The target is a Clostridium protein containing an IrrE N-terminal-like domain. Its binding site combines an exposed strand edge, a hydrophobic patch and a partly charged rim.

Target sequence: MEILEKIYKIIEEEGIIVEEVKFKYYYMDGIYFKVPGLSPTIGIRKSISNNSKRLVSTLAEELGHHFTSYGDLTAECFVYSEKIQRSKQERIARKWATEFIMPYDKLIKAIKKGCRSIDDLSDYFIVTPAFVLDRFYFLRLERPNLNIEGISYSINQSIYYDKENVHYER

Starting minibinder, 75 residues: MEWLPLFIFAGGGLFIIIFDPDDDDFRDIFVFTFDSSGDRTVIRFSSDDDDSPDFKFFRRIIDRFRRRYRRRRRR

Co-folded model of the target and the binder:
């Protein structure tokens, strides 16, 4: 389990604590929280520990928050109502995570090895299909003229799905 | 003053909680959140809100940090 071992090595090197957290009334698998000067924590839902795709995807996303959260998380930012672009920070963290797991070079290699669908890539990279869709969303923004034969339809469906923004926990 | 900020990234949101790690009784919890325009919203939870799922969730996270903070200081 090379990628999961790499993730946990990074977690250890960064001094991050991983703990089980109950999300009884929330439809999420993970949470990142910290107090400046103390070890940050990644909280995970107990049930994902046995699901490698959800575990890898979740840990990568929370690491995204760790590495992309601004160092300007002071009481002054809080007290003076300094603007925090919530959607921008979430987008930045997800972009980091998808590029970390599915960098362009490895993505192209997987397609050349025969991956033709979102599900093929989900299996290849050991991530959820939603994580793959996120990767192509960001890839499309960075490379708008990208034309990968064999999966162009899947990429177009990814863009359409994200535009509809269908909520799972209605 | 020894109040600490706790930053929580959850559900696509940022929550900021100001708490006193030495306060055993946890009378009030102030939660600050921000909408997409950056406007700040303050939610106060008090001991009267013990049964609120949101209060219980934030309290469990704060308790984790209180125990860690006190362990470091008391050794």
């Amino acid at each position: 389990m090379e990628i999961l071992e790499k993730i946990y090595k990074i977690i250890e090197e960064e001094g991050i604590i991983v703990e089980e957290v109950k999300f009884k009334y929330y439809y999420m698998d993970g949470i990142y929280f910290k107090v400046p000067g103390l070890s940050p924590t990644i909280g995970i839902r107990k049930s994902i520990s046995n699901n490698s795709k959800r575990l890898v995807s979740t840990l990568a996303e929370e690491l995204g928050h760790h590495f992309t959260s601004y160092g300007d998380l002071t009481a002054e930012c809080f007290v003076y109502s300094e603007k925090i672009q919530r959607s921008k920070q979430e987008r930045i963290a997800r972009k980091w995570a998808t590029e970390f797991i599915m960098p362009y070079d490895k993505l192209i290699k997987a397609i050349k090895k025969g991956c033709r669908s979102i599900d093929d890539l989900s299996d290849y990279f050991i991530v959820t299909p939603a994580f793959v869709l996120d990767r192509f969303y960001f890839l499309r923004l960075e490379r708008p003229n990208l034309n990968i034969e064999g999966i162009s339809y899947s990429i177009n469906q990814s863009i359409y799905y994200d535009k509809e923004n269908v909520h799972y926990e209605r | 003053m020894e109040w600490l900020p706790l930053f929580i990234f959850a559900g696509g949101g940022l929550f900021i909680i100001i708490f006193d790690p030495d306060d055993d009784d946890f009378r009030d919890i102030f939660v600050f959140t921000f909408d997409s325009s950056g406007d700040r919203t303050v939610i106060r939870f008090s001991s009267d809100d013990d049964d609120s799922p949101d209060f219980k969730f934030f309290r469990r996270i704060i308790d984790r940090f209180r125990r860690r903070y006190r362990r470091r200081r008391r050794r």

The binder's first strand pairs with the backbone of target Tyr32 and Lys34, while its helix covers target Ile31, Phe33 and Leu38 and reaches target Glu19. Residues below belong to the binder unless marked as the target's. All structures and binding effects described here are computed predictions rather than measurements.

## Variant 1

Problem: What follows from glutamate in place of Gly13 and phenylalanine in place of Ile16?

Solution: The variant is predicted to bind more weakly than the starting design. On the second strand, Gly13 grazes target Arg86 and Ile16 rests against target Phe78. Larger side chains may crowd this region, but no reliable pose emerges to show it.

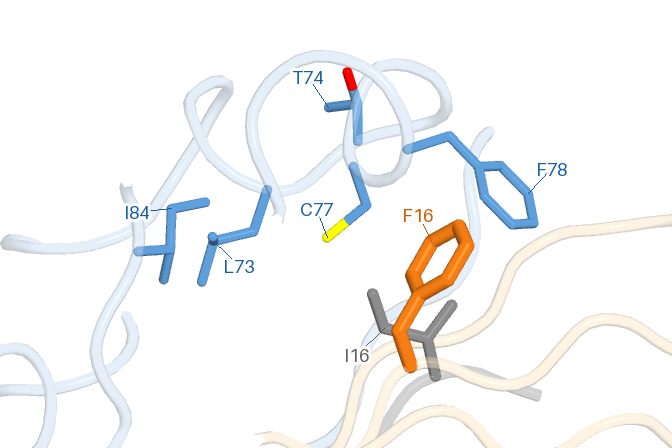
Phenylalanine (orange) in place of Ile16 (gray), with target residues including Phe78 and Ile84 in blue. In every panel, a dashed line is a polar contact in that particular model; the discussion ignores those that don't recur across predictions.

## Variant 2

Problem: How does the design fare with glutamate in place of Phe7, valine in place of Arg40 and isoleucine in place of Arg64?

Solution: It is predicted to bind worse. Originally, Phe7 contacts target Lys34 and Pro36, Arg40 hydrogen-bonds to the target backbone, and Arg64 forms a salt bridge with target Glu19. The new complex is uncertain, and no substitution can be singled out.

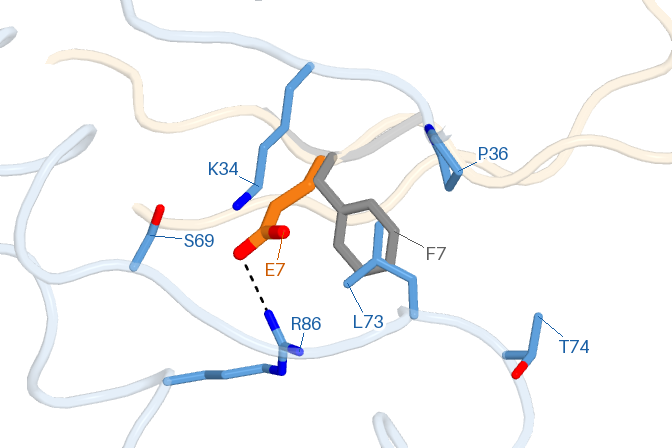
Glutamate in place of Phe7, near target Lys34 and Pro36.

## Variant 3

Problem: What does methionine in place of Arg40 do alone?

Solution: A weaker binder is expected. From the fourth strand, Arg40 hydrogen-bonds to the backbone of target Phe78 and Val79. Methionine's side chain cannot donate such bonds, a plausible explanation, although its own placement is unresolved.

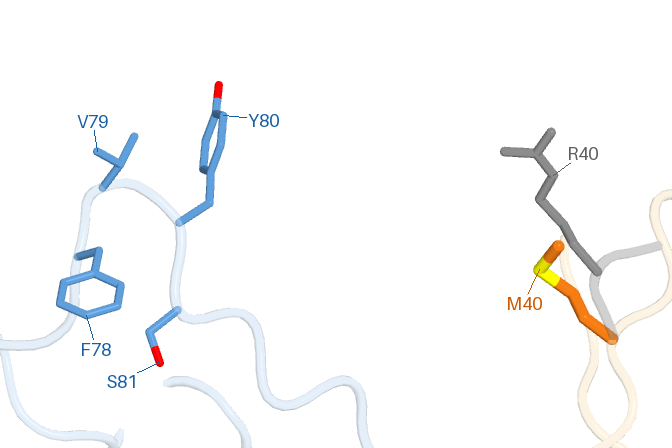
Methionine in place of Arg40, near target Phe78 and Val79.

## Variant 4

Problem: What happens with tyrosine in place of both Phe9 and Phe32?

Solution: The variant is predicted to bind more weakly. Phe9 lies against target Tyr32, His65, Ser69 and Gln89, while Phe32, on the third strand, only brushes target Phe78. Without a dependable pose, the effects of the added hydroxyls remain unexplained.

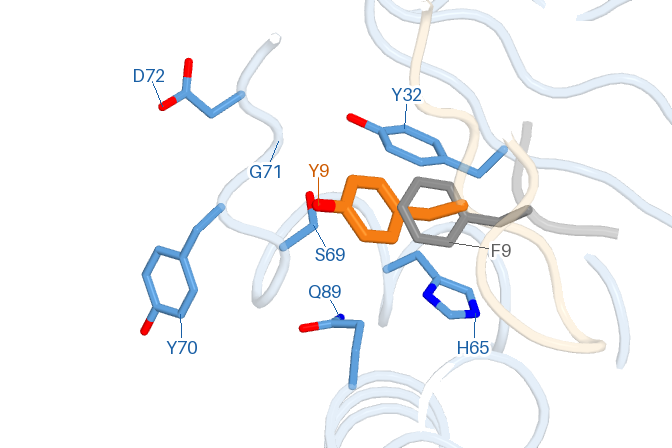
Tyrosine in place of Phe9, near target Tyr32, His65 and Ser69.

## Variant 5

Problem: How do methionine in place of Ile8 and glutamine in place of Phe34 affect binding?

Solution: This design is expected to be a weaker binder. Ile8 sits on target Ile31 and Phe33, and third-strand Phe34 on target Ile84. More flexible or polar side chains may suit these greasy surfaces less, though the new contacts are unknown.

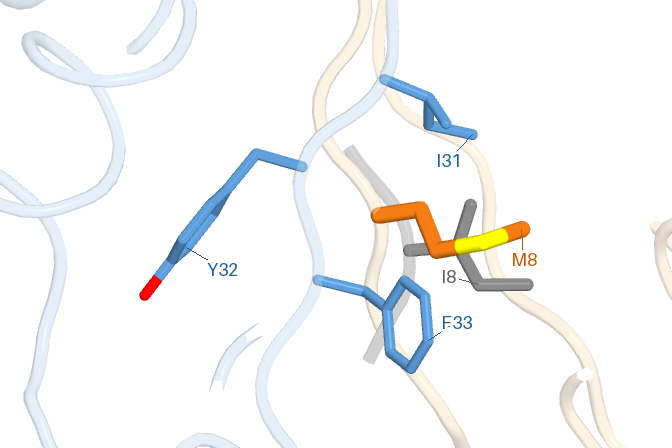
Methionine in place of Ile8, near target Ile31 and Phe33.

## Variant 6

Problem: What about valine in place of Pro5 and phenylalanine in place of Tyr69?

Solution: The variant is predicted to bind worse. Pro5 meets target Pro36, and Tyr69, on the helix, skims target Leu38. Both replacements are nonpolar, like those partners, and the uncertain model offers no explanation.

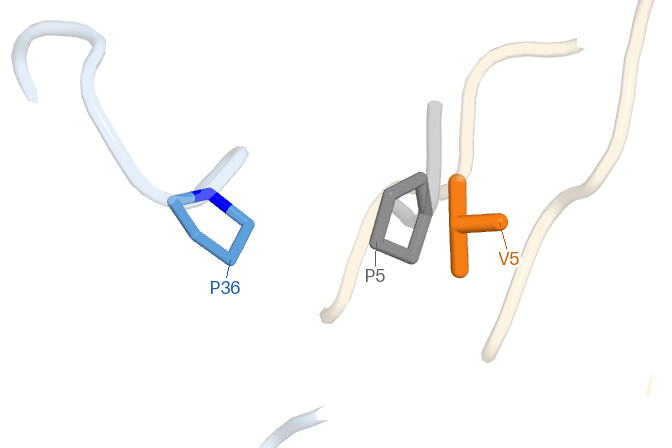
Valine in place of Pro5, overlaid on the earlier pose beside target Pro36.

## Variant 7

Problem: What results from tyrosine in place of Pro5 and lysine in place of Arg60?

Solution: It is predicted to bind more weakly, so the starting sequence remains the working design. Arg60 hardly reaches target Lys22. Proline's compact ring may fit target Pro36 better than tyrosine or valine, but neither substitution is tested alone or modelled reliably.

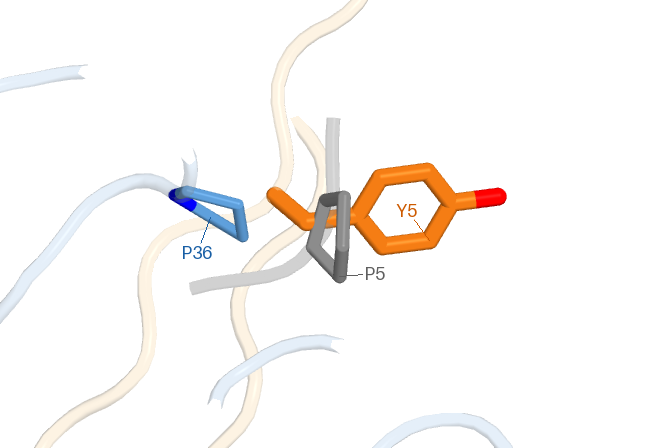
Tyrosine in place of Pro5, beside target Pro36.

## Variant 8

Problem: What follows from tyrosine in place of Phe9, arginine in place of Ile18 and isoleucine in place of Arg64?

Solution: The variant is predicted to bind more tightly and becomes the working design. Tyr9 keeps phenylalanine's contacts, while Arg18, on the second strand, gives up target Phe78. On the helix, Ile64 trades hydrogen bonding to target Glu20 and the salt bridge to target Glu19 for packing against target Glu19 and Phe33. Pro53 also gains contact with target Lys24.

Extra cover for the hydrophobic patch may help. However, Tyr9 and Ile64 each appear in an earlier, less favored combination, so credit stays with the group.

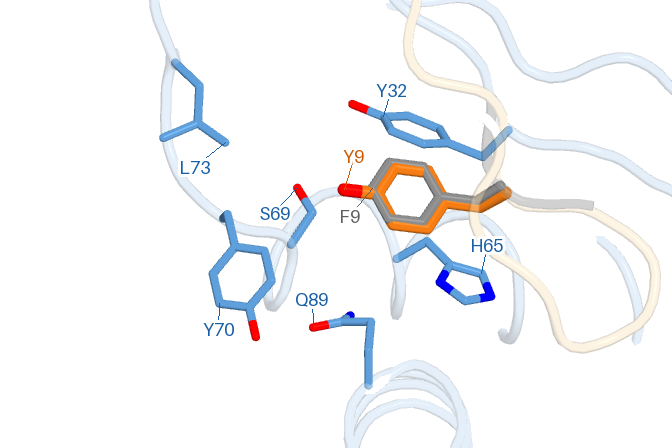
Tyrosine in place of Phe9, among target Tyr32, His65, Ser69 and Gln89.

## Variant 9

Problem: How does the design fare with phenylalanine in place of Leu4, glutamate in place of Arg60 and arginine in place of Tyr69?

Solution: It is predicted to bind worse. Glu60 gains packing against target Val21 and Lys22 and a hydrogen bond to the latter's backbone. But Phe4 loosens contact with target Val35, Arg69 leaves target Leu38, and the binder shifts. The lost hydrophobic contacts may outweigh the gains.

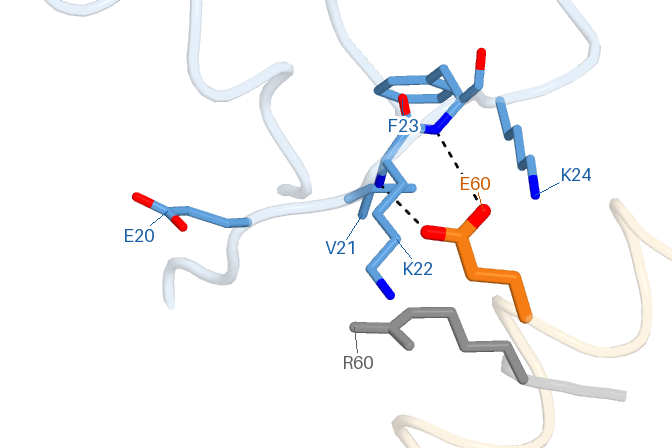
Glutamate in place of Arg60, near target Val21 and Lys22.

## Variant 10

Problem: What do aspartate in place of Pro53 and leucine in place of Arg66 do?

Solution: These helix substitutions are expected to give a weaker binder. Asp53 touches target Lys24 as proline does, without forming a salt bridge, and position 66 has no stable contact either way. Elsewhere, Phe65 loses target Phe33 and Lys34, suggesting an indirect cost.

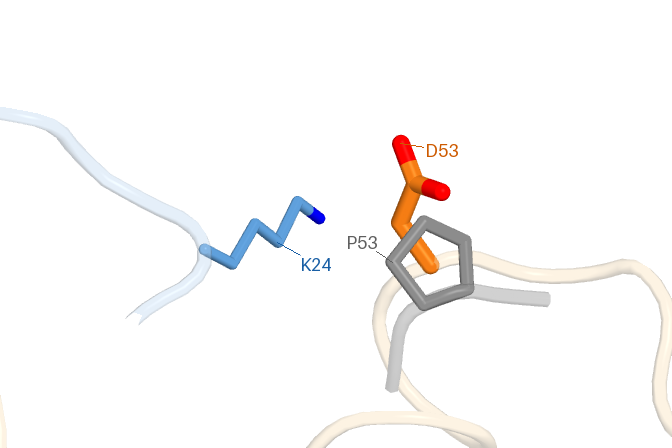
Aspartate in place of Pro53, beside target Lys24.

## Variant 11

Problem: What happens with methionine in place of Leu4, threonine in place of Ile8 and tyrosine in place of Phe65?

Solution: The variant is predicted to bind far more weakly. Together, the original residues cover target Ile31, Phe33, Val35 and Leu38. Burying new hydroxyls on this nonpolar patch could be costly, though no trustworthy pose confirms it.

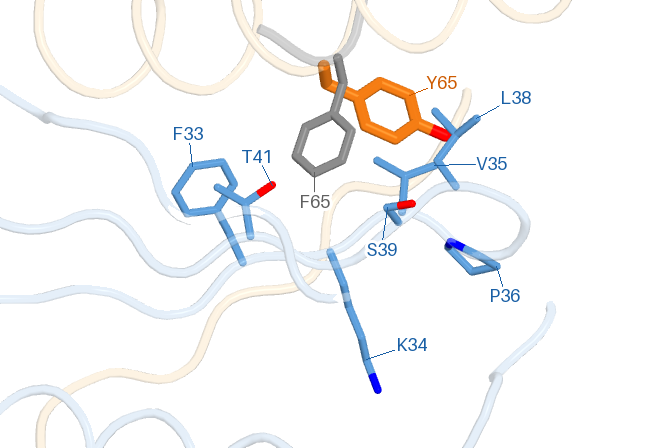
Tyrosine in place of Phe65, overlaid on the earlier pose near target Phe33, Val35 and Leu38.

## Variant 12

Problem: What about tyrosine in place of Ile64 and asparagine in place of Arg68?

Solution: A much weaker binder is expected. Arg68 lies against target Ile17, pairs with the charge of target Glu19 and hydrogen-bonds to target Ser39 and Thr41. Asparagine may be too short to span these, and tyrosine too bulky beside target Phe33, but the new arrangement is unresolved.

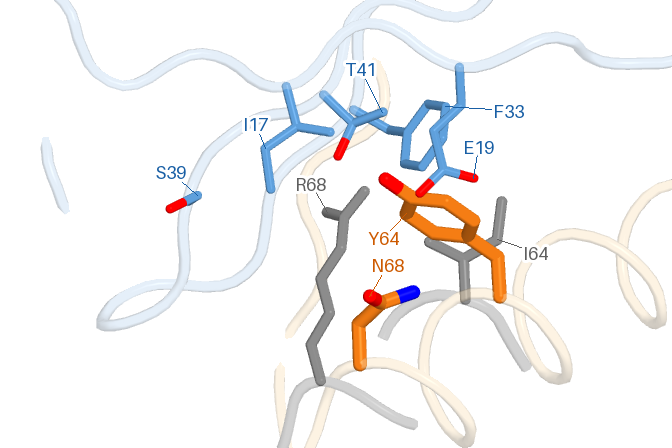
Asparagine in place of Arg68 and tyrosine in place of Ile64, overlaid on the earlier pose near target Glu19 and Phe33.

## Variant 13

Problem: What results from glutamine in place of Arg60 and histidine in place of Arg68?

Solution: The variant is predicted to bind better, and both substitutions join the working design. Gln60 settles against target Val21 and Lys22 and hydrogen-bonds to the latter's backbone, like glutamate earlier but without the charge. His68 replaces arginine's polar network with a hydrogen bond to target Glu19, while packing against that residue and target Ile17.

Ile61 also gains target Val21 and Ile31, and Gly38 forms a backbone hydrogen bond with target Ile84. Some contacts lapse, including Pro5 with target Pro36, but a snugger helix may compensate.

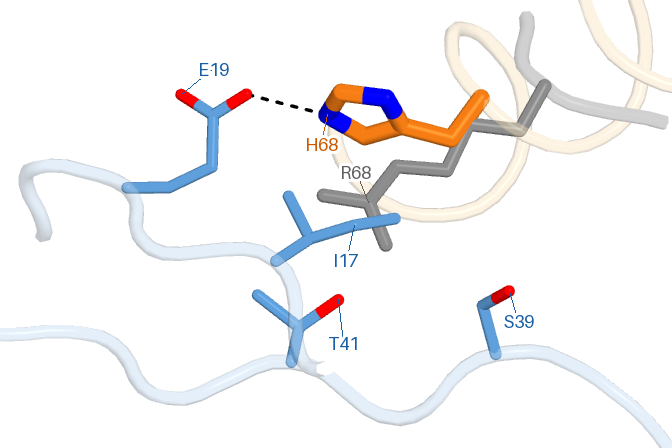
Histidine in place of Arg68, near target Ile17 and Glu19.

## Variant 14

Problem: What does isoleucine in place of His68 do alone?

Solution: The design is predicted to bind far worse. Isoleucine still touches target Ile17 but loses target Glu19, to which its side chain cannot hydrogen-bond. Distant contacts with target Ile84 also disappear. This suggests that position 68 needs a donor able to reach the carboxylate.

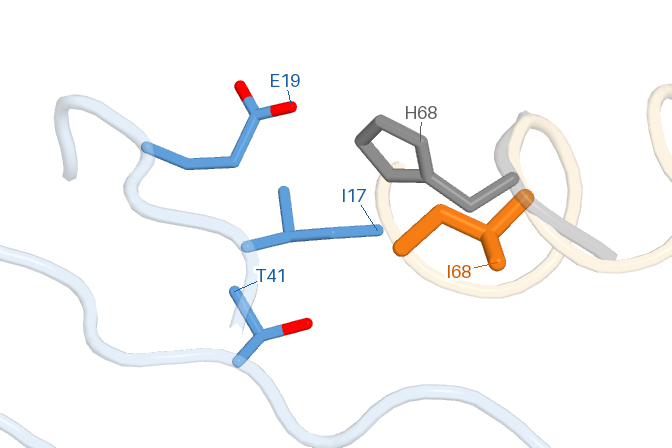
Isoleucine in place of His68, near target Ile17, Glu19 and Thr41.

## Variant 15

Problem: How do leucine in place of both Asp35 and Ile64, and arginine in place of Tyr69, affect binding?

Solution: The variant is expected to be a much weaker binder. Leu64 keeps isoleucine's partners, but third-strand Leu35 loses a backbone hydrogen bond to target Arg86, and Arg69 again abandons target Leu38. These losses, along with lapsed contacts to target Ile84, may all contribute.

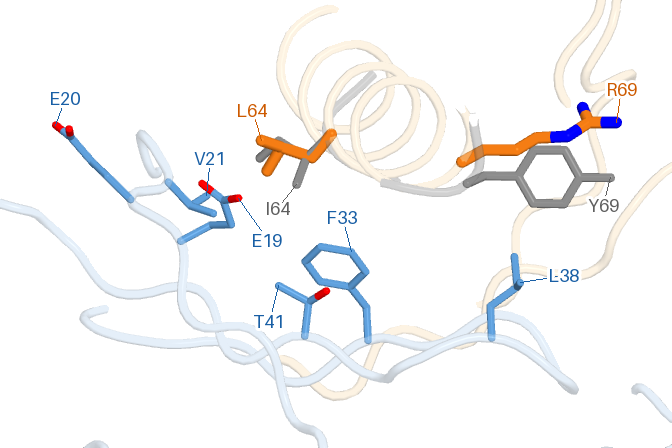
Leucine in place of Ile64 and arginine in place of Tyr69, near target Glu19, Phe33 and Leu38.

## Variant 16

Problem: What follows from arginine in place of Ile61?

Solution: The design is predicted to bind far more weakly. Ile61 nestles among target Val21, Ile31 and Phe33. The variant has no convincing pose, probably because a long, charged side chain fits poorly in this hydrophobic hollow.

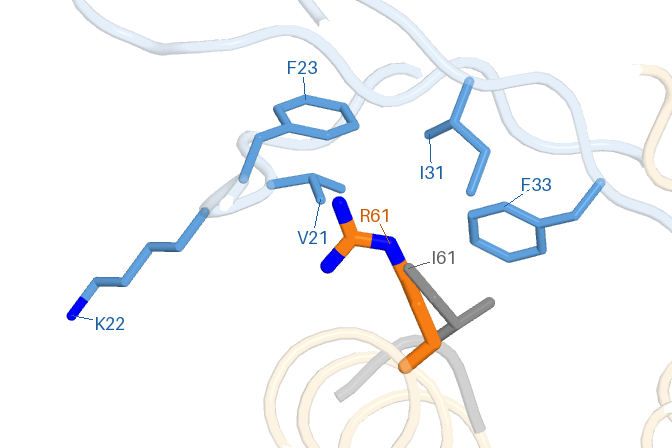
Arginine in place of Ile61, overlaid on the earlier pose among target Val21, Ile31 and Phe33.

## Variant 17

Problem: What happens with glutamine in place of Arg75?

Solution: The variant is predicted to bind more tightly and becomes the working design. Neither residue at the binder's C-terminus holds a steady contact with the target, and Asp35 loses its backbone hydrogen bond to target Arg86. The contacts do not explain the gain.

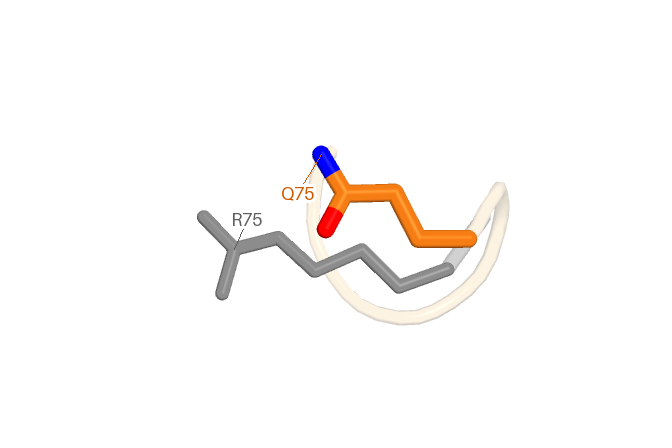
Glutamine in place of Arg75, with the earlier binder overlaid on the new pose and no target residue close enough to draw.

## What the target wants

Variant 17 is the best design overall and is predicted to bind far better than the start. It carries Tyr9, Arg18, Gln60, Ile64, His68 and Gln75.

Final sequence: MEWLPLFIYAGGGLFIIRFDPDDDDFRDIFVFTFDSSGDRTVIRFSSDDDDSPDFKFFRQIIDIFRRHYRRRRRQ

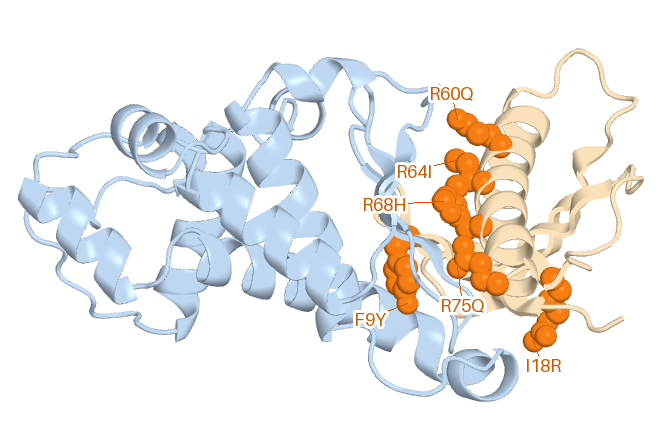
The final complex, with the target pale blue, the binder pale orange and substituted side chains as orange spheres.

The predictions favor a strand whose backbone pairs with target Tyr32 and Lys34, with aromatic residues at 7 and 9 and nonpolar Leu4, Leu6 and Ile8. Alongside it, they favor a hydrophobic helix face of Phe57, Ile61, Ile64, Phe65 and Tyr69 over the patch around target Phe33 and Leu38.

At the rim, they favor side chains that both pack and hydrogen-bond: Gln60 at target Lys22 and His68 at target Glu19. Single substitutions argue against arginine at 61, isoleucine at 68 and, in the starting design, methionine at 40. Combined substitutions give less certain grounds for avoiding hydroxyls at 8 and 65 and arginine at 69.